User: What is the target, and where does the binder sit on it?

Expert: The target is a bacterial DNA N-6-adenine-methyltransferase, possibly just one domain of it. A 94-residue minibinder sits on a largely hydrophobic site formed by a strand and its flanking helices. All structures and outcomes here are computed predictions rather than measurements, so real binding may differ.

User: Here is the target sequence: WSTPQNLFDELNDEFNFTLDPCATDENAKCSKYFTIEDDGLSKDWSNDVVFMNPPYGREIKKWIKKAYEESLSGATVVCLIPA

And here is the starting binder: QKRERIILRLFRKYRKEFKESGFLLIIQPYDPNNPDYVYLPEGLSLEELEKALKKVKNETLKEVLSLVLEYGLKVKIENVDGEYFLVVPYRKKQ

In silico complex, binder last:
Amino acid sequence: WSTPQNLFDELNDEFNFTLDPCATDENAKCSKYFTIEDDGLSKDWSNDVVFMNPPYGREIKKWIKKAYEESLSGATVVCLIPA
Amino acid sequence: QKRERIILRLFRKYRKEFKESGFLLIIQPYDPNNPDYVYLPEGLSLEELEKALKKVKNETLKEVLSLVLEYGLKVKIENVDGEYFLVVPYRKKQ
């Protein structure tokens, strides 16, 4: 499941997202993005406005935890979680 | 498209909280009729959340509720046109 482009565009007009921390080269929504090879969980997001649609599965807790911790450090984070 | 419009309405509803807090989590869909979910009453207390966590079978929802409990975050249940969403609009100050 990926975020529809129209939804992203509407939100981006307001928030000017700078980072997609869990993307692929094919689905990245921001010019700055991390792929699985980059390991976005290990990166510093504190200066970014983050749009996060994390991978489905058992790792989702790690991504939400990272997003919350980075928001305490200065990041602005939007998380959309499919259930 | 209906889901997209509901998400935009939720962002607009929580825009002020999001801009003040820097964190907004929207979880979709929550379906009380799905056997993998459990009914979550509006305005969850921490006690109600602990009970719900024991009953939830959806792994994504279980993981999210576990974090909400661990960090003491507020959770709101939104019913928009018969679709249920969990919204966590606050991240600061535990």
């Amino acid at each position: 499941w990926s975020t529809p482009q129209n939804l992203f565009d509407e939100l981006n007009d307001e928030f000017n997202f700078t980072l997609d921390p869990c993307a692929t080269d094919e689905n990245a929504k921001c010019s700055k993005y991390f792929t699985i090879e980059d390991d976005g969980l290990s990166k510093d997001w504190s200066n970014d406005v983050v749009f996060m649609n994390p991978p489905y599965g058992r790792e989702i807790k790690k991504w939400i935890k990272k997003a919350y911790e980075e928001s305490l450090s200065g990041a602005t984070v939007v998380c959309l979680i499919p259930a | 498209q209906k889901r997209e419009r509901i998400i935009l309405r939720l962002f607009r509803k929580y825009r002020k909280e999001f801009k003040e807090s820097g964190f907004l989590l929207i979880i979709q869909p929550y379906d009380p009729n799905n056997p993998d979910y459990v009914y979550l009453p509006e305005g969850l207390s921490l006690e109600e959340l602990e009970k719900a966590l024991k009953k939830v079978k959806n792994e994504t929802l279980k993981e999210v509720l576990s974090l909400v409990l661990e960090y003491g975050l507020k959770v709101k249940i939104e019913n928009v046109d018969g679709e249920y969403f969990l919204v966590v609009p606050y991240r600061k100050k535990q």

How do they fit together?

Expert: The binder's first strand pairs through backbone hydrogen bonds with the target stretch from Val77 to Ala83. Its first helix covers target Leu7, Leu11 and Phe15, while its third meets target Ile60, Lys61, Ile64 and Tyr68. This design is the current lead, the reference for each mutant until one replaces it.

User: What do the binder mutations E4V, R91K and Q94L do?

Expert: The mutant ranks about the same, so the lead stays. Val4 keeps target Pro4 and adds Leu7, while Lys91 loses arginine's packing against target Tyr68 and its hydrogen bond to the Ser71 backbone. Position 94 has no lasting contact either way. A gain and a loss may cancel.

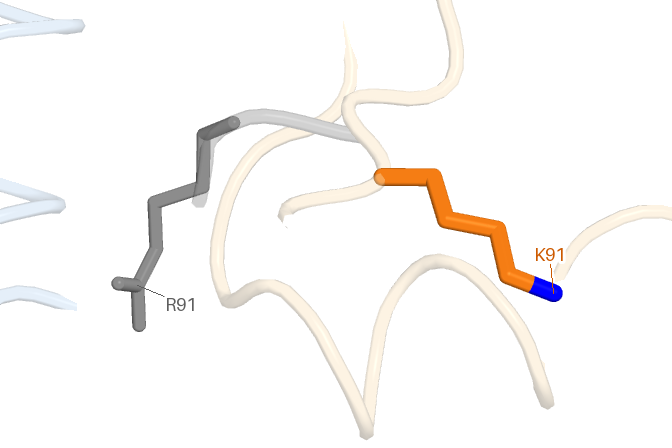
R91K, with the old binder laid onto the new pose, the old side chain gray and the new orange; target residues, blue in other close-ups, are too distant to draw. Dashes in these pictures mark polar contacts in a single prediction; the text follows the consensus of the predictions, so the two can differ.

User: What about G22E, S66E and R91E?

Expert: This mutant is far inferior by the score. In the lead, Gly22, Ser66 and Arg91 hydrogen-bond to target Val77, Lys61 and Ser71, respectively. The mutant cannot be placed reliably, so its contacts are unknown. Added negative charge or the loss of glycine's flexibility could be responsible.

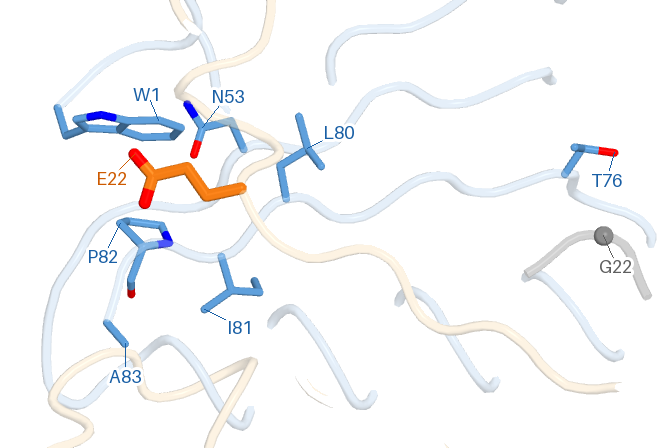
G22E laid onto the earlier pose, with target Trp1, Asn53, Thr76 and Leu80 through Ala83.

User: And R15F, F23Y and L24Y?

Expert: A much weaker binder is expected. The mutations remove Arg15's salt bridge to target Glu14, add a hydroxyl where Phe23 meets target Ala67, Tyr68, Ser71 and Cys79, and enlarge the strand-pairing Leu24. No dependable pose emerges, and the effects cannot be separated.

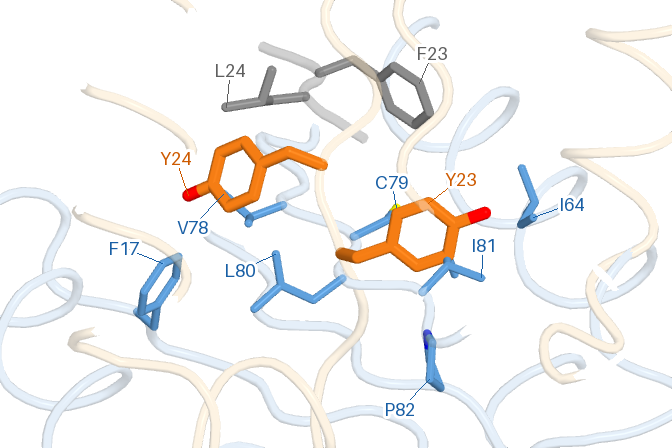
F23Y and L24Y laid onto the earlier pose, with target Phe17, Ile64 and Val78 through Pro82.

User: How does V64K fare?

Expert: It ranks lower. Val64, in the third helix, only grazes target Ile64 and Ile81. Lysine presses against both, reaches target Ile60 and hydrogen-bonds to the Pro82 backbone. Putting a charge among hydrophobic side chains probably costs more than those contacts return.

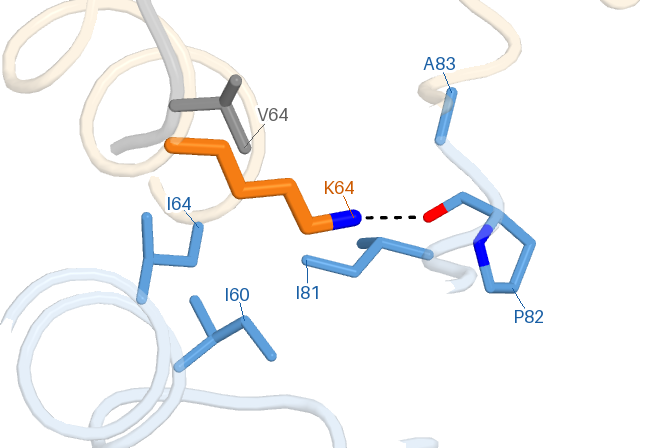
V64K with target Ile60, Ile64, Ile81 and Pro82.

User: What happens with F11I?

Expert: The ranking hardly moves, and Phe11 stays. From the first helix, isoleucine still touches target Leu11 and Phe15 but no longer reaches Val78 and Leu80. A smaller hydrophobic side chain seems sufficient here.

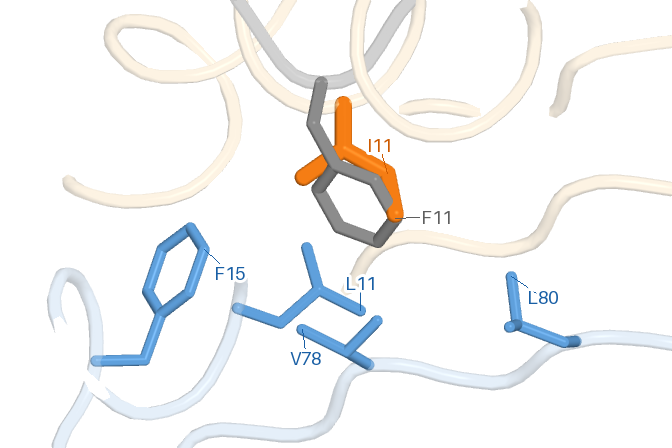
F11I with target Leu11, Phe15, Val78 and Leu80.

User: And I27Y, T60Y and Q94N together?

Expert: They leave the score about level and are not kept. Tyr60 trades threonine's contact with target Ala83 for Tyr56, Gly57 and Ile60, hydrogen-bonding to the Gly57 backbone. Tyr27 sits more firmly against target Ile81, binder Leu25 gains target Ile64, and position 94 remains free. The added contacts bring no evident advantage.

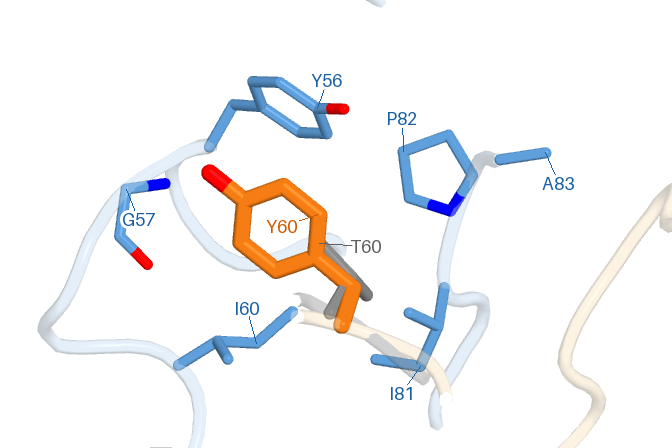
T60Y with target Tyr56, Gly57, Ile60 and Ala83.

User: What about I27V with Q28M?

Expert: This mutant ranks higher and becomes the current lead. Met28 keeps the backbone hydrogen bonds to target Ile81 and Ala83 and adds packing against Trp1. Val27, like isoleucine, just brushes target Ile81 and Ala83. Methionine suits an aromatic neighbor, but either mutation could supply the gain.

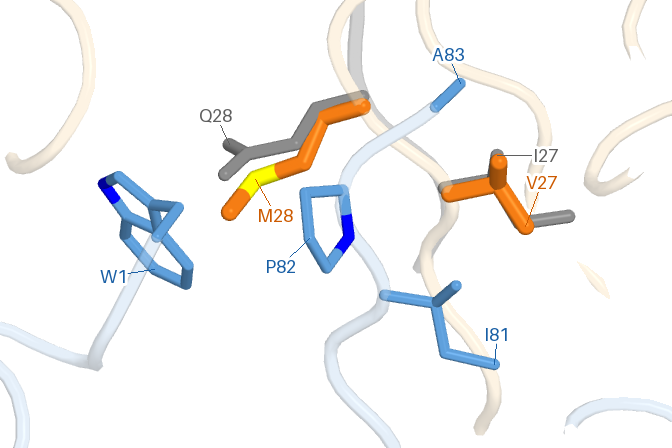
Q28M and I27V with target Trp1, Ile81, Pro82 and Ala83.

User: What does L73Y do?

Expert: Predicted binding is essentially unchanged, so Leu73 remains. Both side chains rest against target Tyr68 from a binder loop, and the ring finds no new partner.

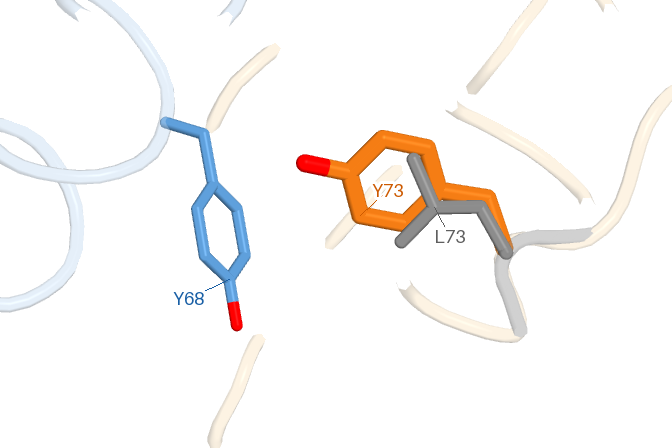
L73Y with target Tyr68.

User: And L8A?

Expert: It is superior by the score and is carried forward. Leu8, in the first helix, touches target Leu7, Glu10 and Leu11, whereas alanine touches only Glu10. Less bulk may let the helix settle better. The modelled strand pairing also shifts in this lead: binder Leu25 now bonds to target Val77 and Cys79, and binder Val27 to target Cys79 and Ile81.

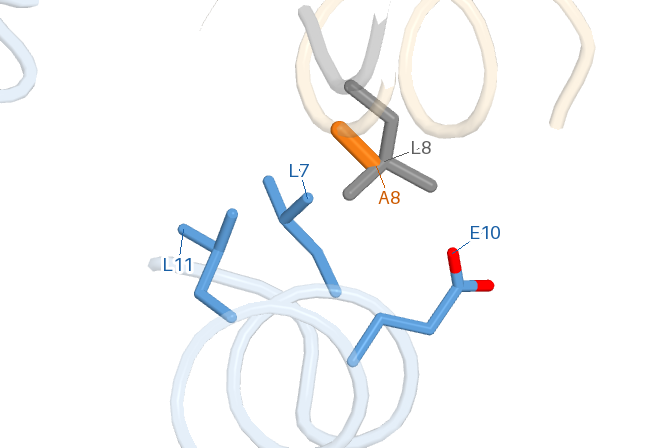
L8A with target Leu7, Glu10 and Leu11.

User: How does E70K compare?

Expert: It is expected to be a weaker binder. Glu70, in the third helix, lightly touches target Lys61, while lysine has no stable partner. Binder Arg12 also loses its salt bridge to target Glu14, as binder Arg15 gains one. Repulsion from target Lys61 is conceivable, but such a faint contact is a doubtful explanation.

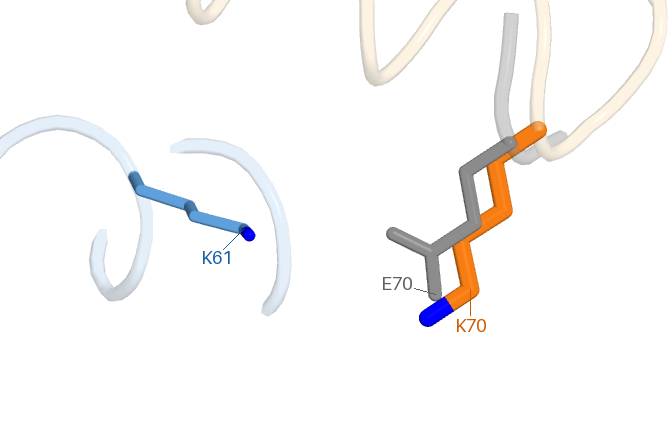
E70K with target Lys61.

User: What about E4K and L25Y?

Expert: The pair ranks lower. Lys4 keeps target Leu7 but exchanges Pro4 for Asn6, and Tyr25 preserves the backbone pairing with target Val77 and Cys79. Elsewhere, binder Arg12 and Arg15 lose their polar links to target Glu14, and binder Gly22 its bond to target Gly74. Either mutation might unsettle the fit.

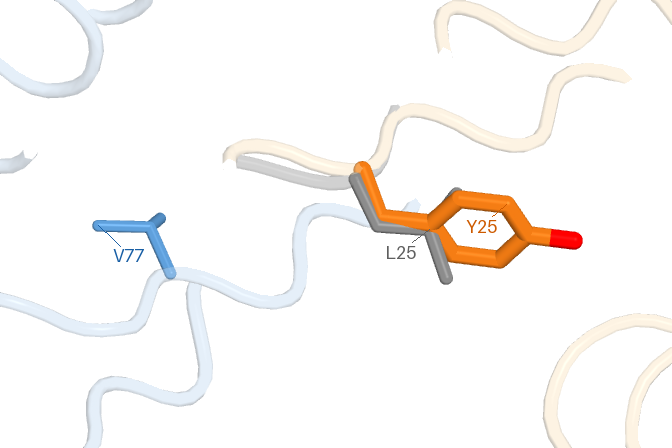
L25Y with target Val77.

User: And E4S, R15E and V27T?

Expert: By the score, this mutant is inferior. Ser4 only skims target Pro4 and Leu7, which glutamate packs against. Glu15 loses arginine's hydrogen bond to target Glu14 and puts like charges together. Thr27 gives up pairing with target Cys79 and Ile81 and packing against Leu80. Each change plausibly contributes.

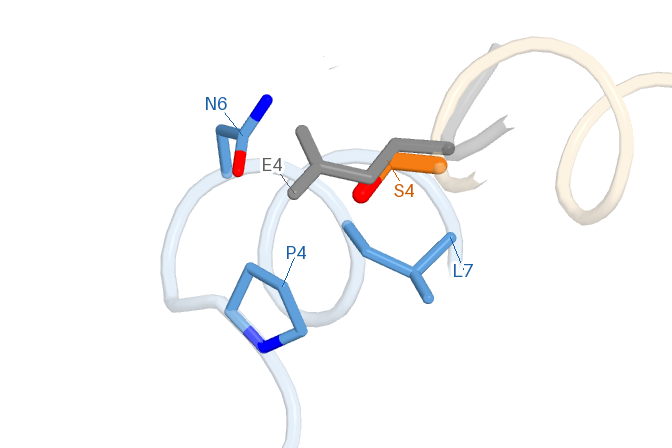
E4S with target Pro4, Asn6 and Leu7.

User: What comes of N33K, E70K and V75F?

Expert: The mutant is expected to be a stronger binder and becomes the current lead. None of the new side chains holds a target contact, and position 70 again loses its light touch on target Lys61, so the contacts do not explain the gain. Since E70K alone ranks lower, one or both loop mutations presumably compensate, perhaps through the binder's own fold.

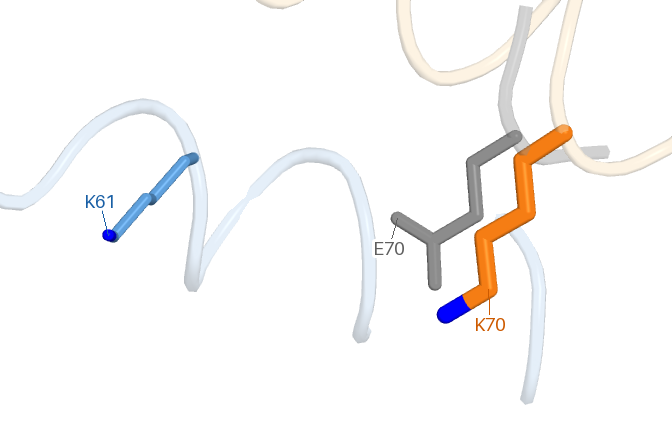
E70K, from the combined mutant, with target Lys61.

User: What does L24H do?

Expert: It ranks far lower. In the current lead, Leu24 projects from the strand against target Ala67, Tyr68 and Val77. Histidine retains only the Val77 contact, and binder Phe11 loses target Leu80. A polar ring seems poorly suited to this hydrophobic patch.

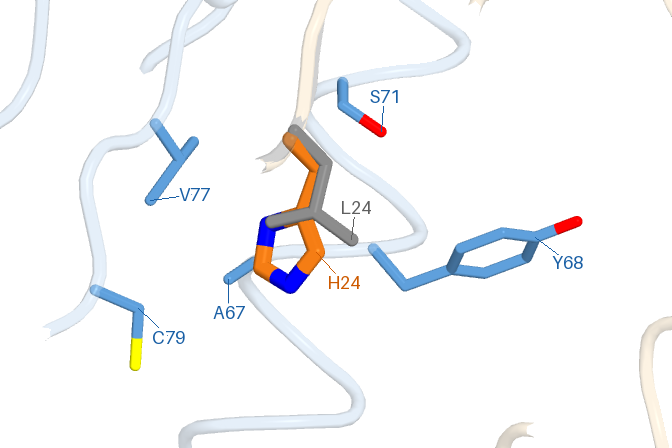
L24H with target Ala67, Tyr68, Ser71, Val77 and Cys79.

User: And K76F?

Expert: It roughly ties with the lead and is not adopted. Neither residue engages the target from the binder's second strand. Binder Ile26 gains target Ile81 and binder Thr60 gains target Ile60, without apparent benefit.

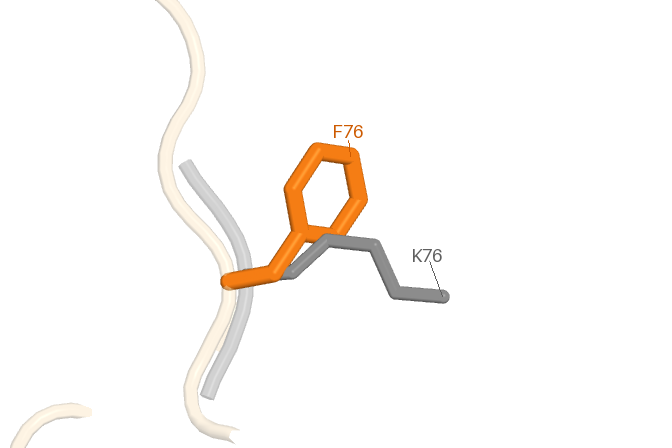
K76F, with no target residue near enough to draw.

User: How about F11W?

Expert: This mutant is expected to be a far weaker binder. Tryptophan keeps target Leu11, Phe15, Val78 and Leu80 and adds Phe51 and Cys79, but binder Arg15 loses its hydrogen bond to the backbone of target Glu14. Given that isoleucine is tolerated in an earlier lead, the pocket probably has a size limit that tryptophan exceeds.

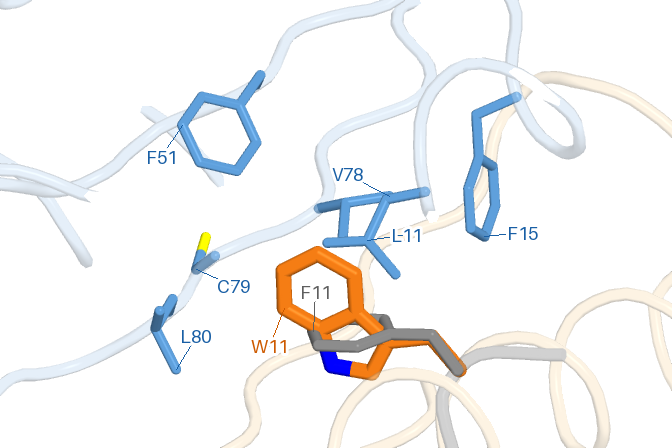
F11W with target Leu11, Phe15, Phe51 and Val78 through Leu80.

User: What do S21N, V38G and A52I give?

Expert: They rank higher, making this mutant the current lead. Asn21 rests against target Thr76, which serine only brushes, while positions 38 and 52 stay off the interface. Binder Ile26 and Pro29 gain packing against target Ile81 and Pro82, respectively. A snugger loop and strand may help, though no single mutation can take the credit.

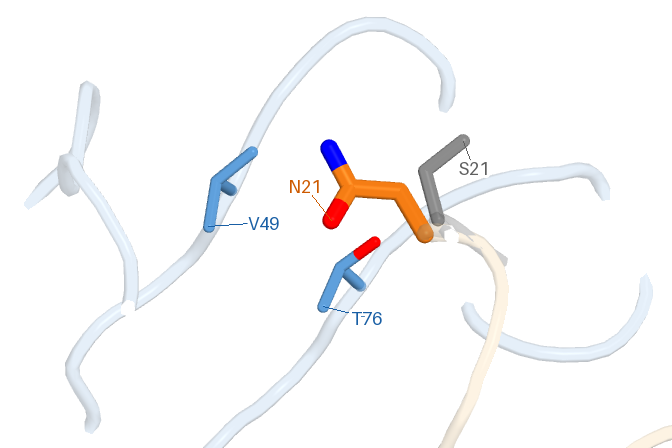
S21N with target Val49 and Thr76.

User: And V27F?

Expert: It is greatly inferior by the score. Val27 pairs with target Cys79 and Ile81 and lies against Leu80, whereas phenylalanine meets only target Ala83. Binder Ile7 and Ile26 also lose target Leu80 and Ile81, respectively. The ring is likely too bulky for the strands to pair in this alignment.

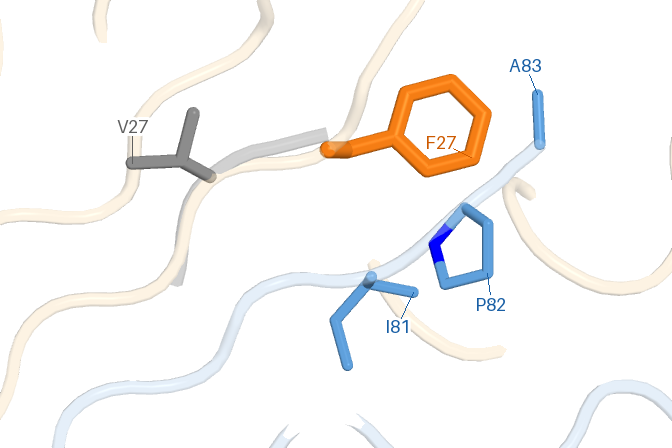
V27F, with the old binder laid onto the new pose, beside target Ile81, Pro82 and Ala83.

User: What about G22R, L24Q and Y90W?

Expert: That mutant ranks much lower. In the lead, Gly22 hydrogen-bonds to target Thr76, Leu24 covers its hydrophobic patch, and Tyr90 leans on target Tyr68 and Leu72. The mutant has no trustworthy placement. Polar Gln24 may repeat the trouble with histidine, but the other mutations could matter as much.

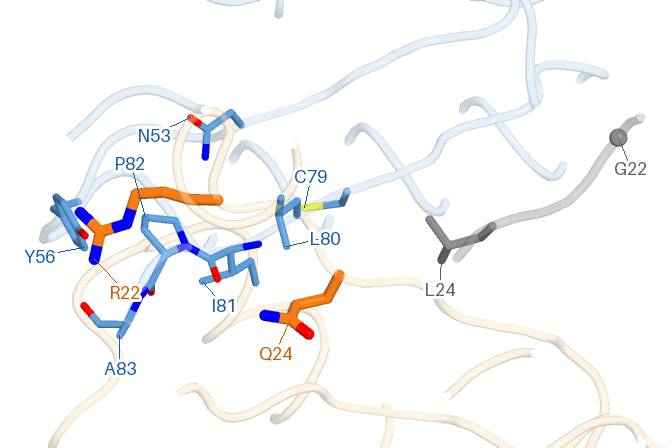
L24Q and G22R laid onto the earlier pose, with target Asn53, Tyr56 and Cys79 through Ala83.

User: Which design is best overall?

Expert: It is the lead carrying L8A, S21N, I27V, Q28M, N33K, V38G, A52I, E70K and V75F: QKRERIIARLFRKYRKEFKENGFLLIVMPYDPKNPDYGYLPEGLSLEELEKILKKVKNETLKEVLSLVLKYGLKFKIENVDGEYFLVVPYRKKQ

It ranks far higher than the start, and its interface is predicted with confidence.

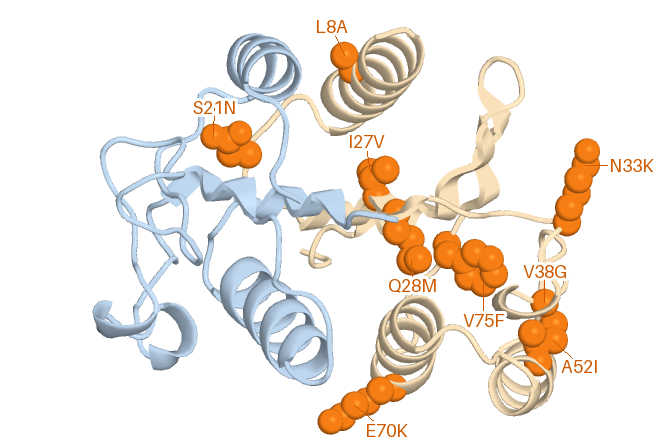
The whole final complex, with the target pale blue, the binder pale orange and side chains that differ from the start as orange spheres.

User: What does this target want from a binder?

Expert: The predictions favor backbone pairing from binder Phe23, Leu25 and Val27 to target Val77, Cys79 and Ile81. Along that stretch they prefer hydrophobic leucine at 24 and compact, nonpolar valine at 27, with Asn21 and Gly22 meeting target Thr76.

In the binder's first helix, they favor a small residue at 8 and a hydrophobic one no larger than phenylalanine at 11, with Arg12 and Arg15 beside target Glu10 and Glu14. On the other flank, binder Leu67 covers target Ile64, and binder Tyr71, Leu73 and Tyr90 surround target Tyr68.

They disfavor lysine at binder position 64, a polar residue at 24, excess bulk at 11 or the paired 27, and possibly replacing Gly22 or putting an acid at 15. Side chains that fit and preserve the strand pairing appear to matter more than extra contacts.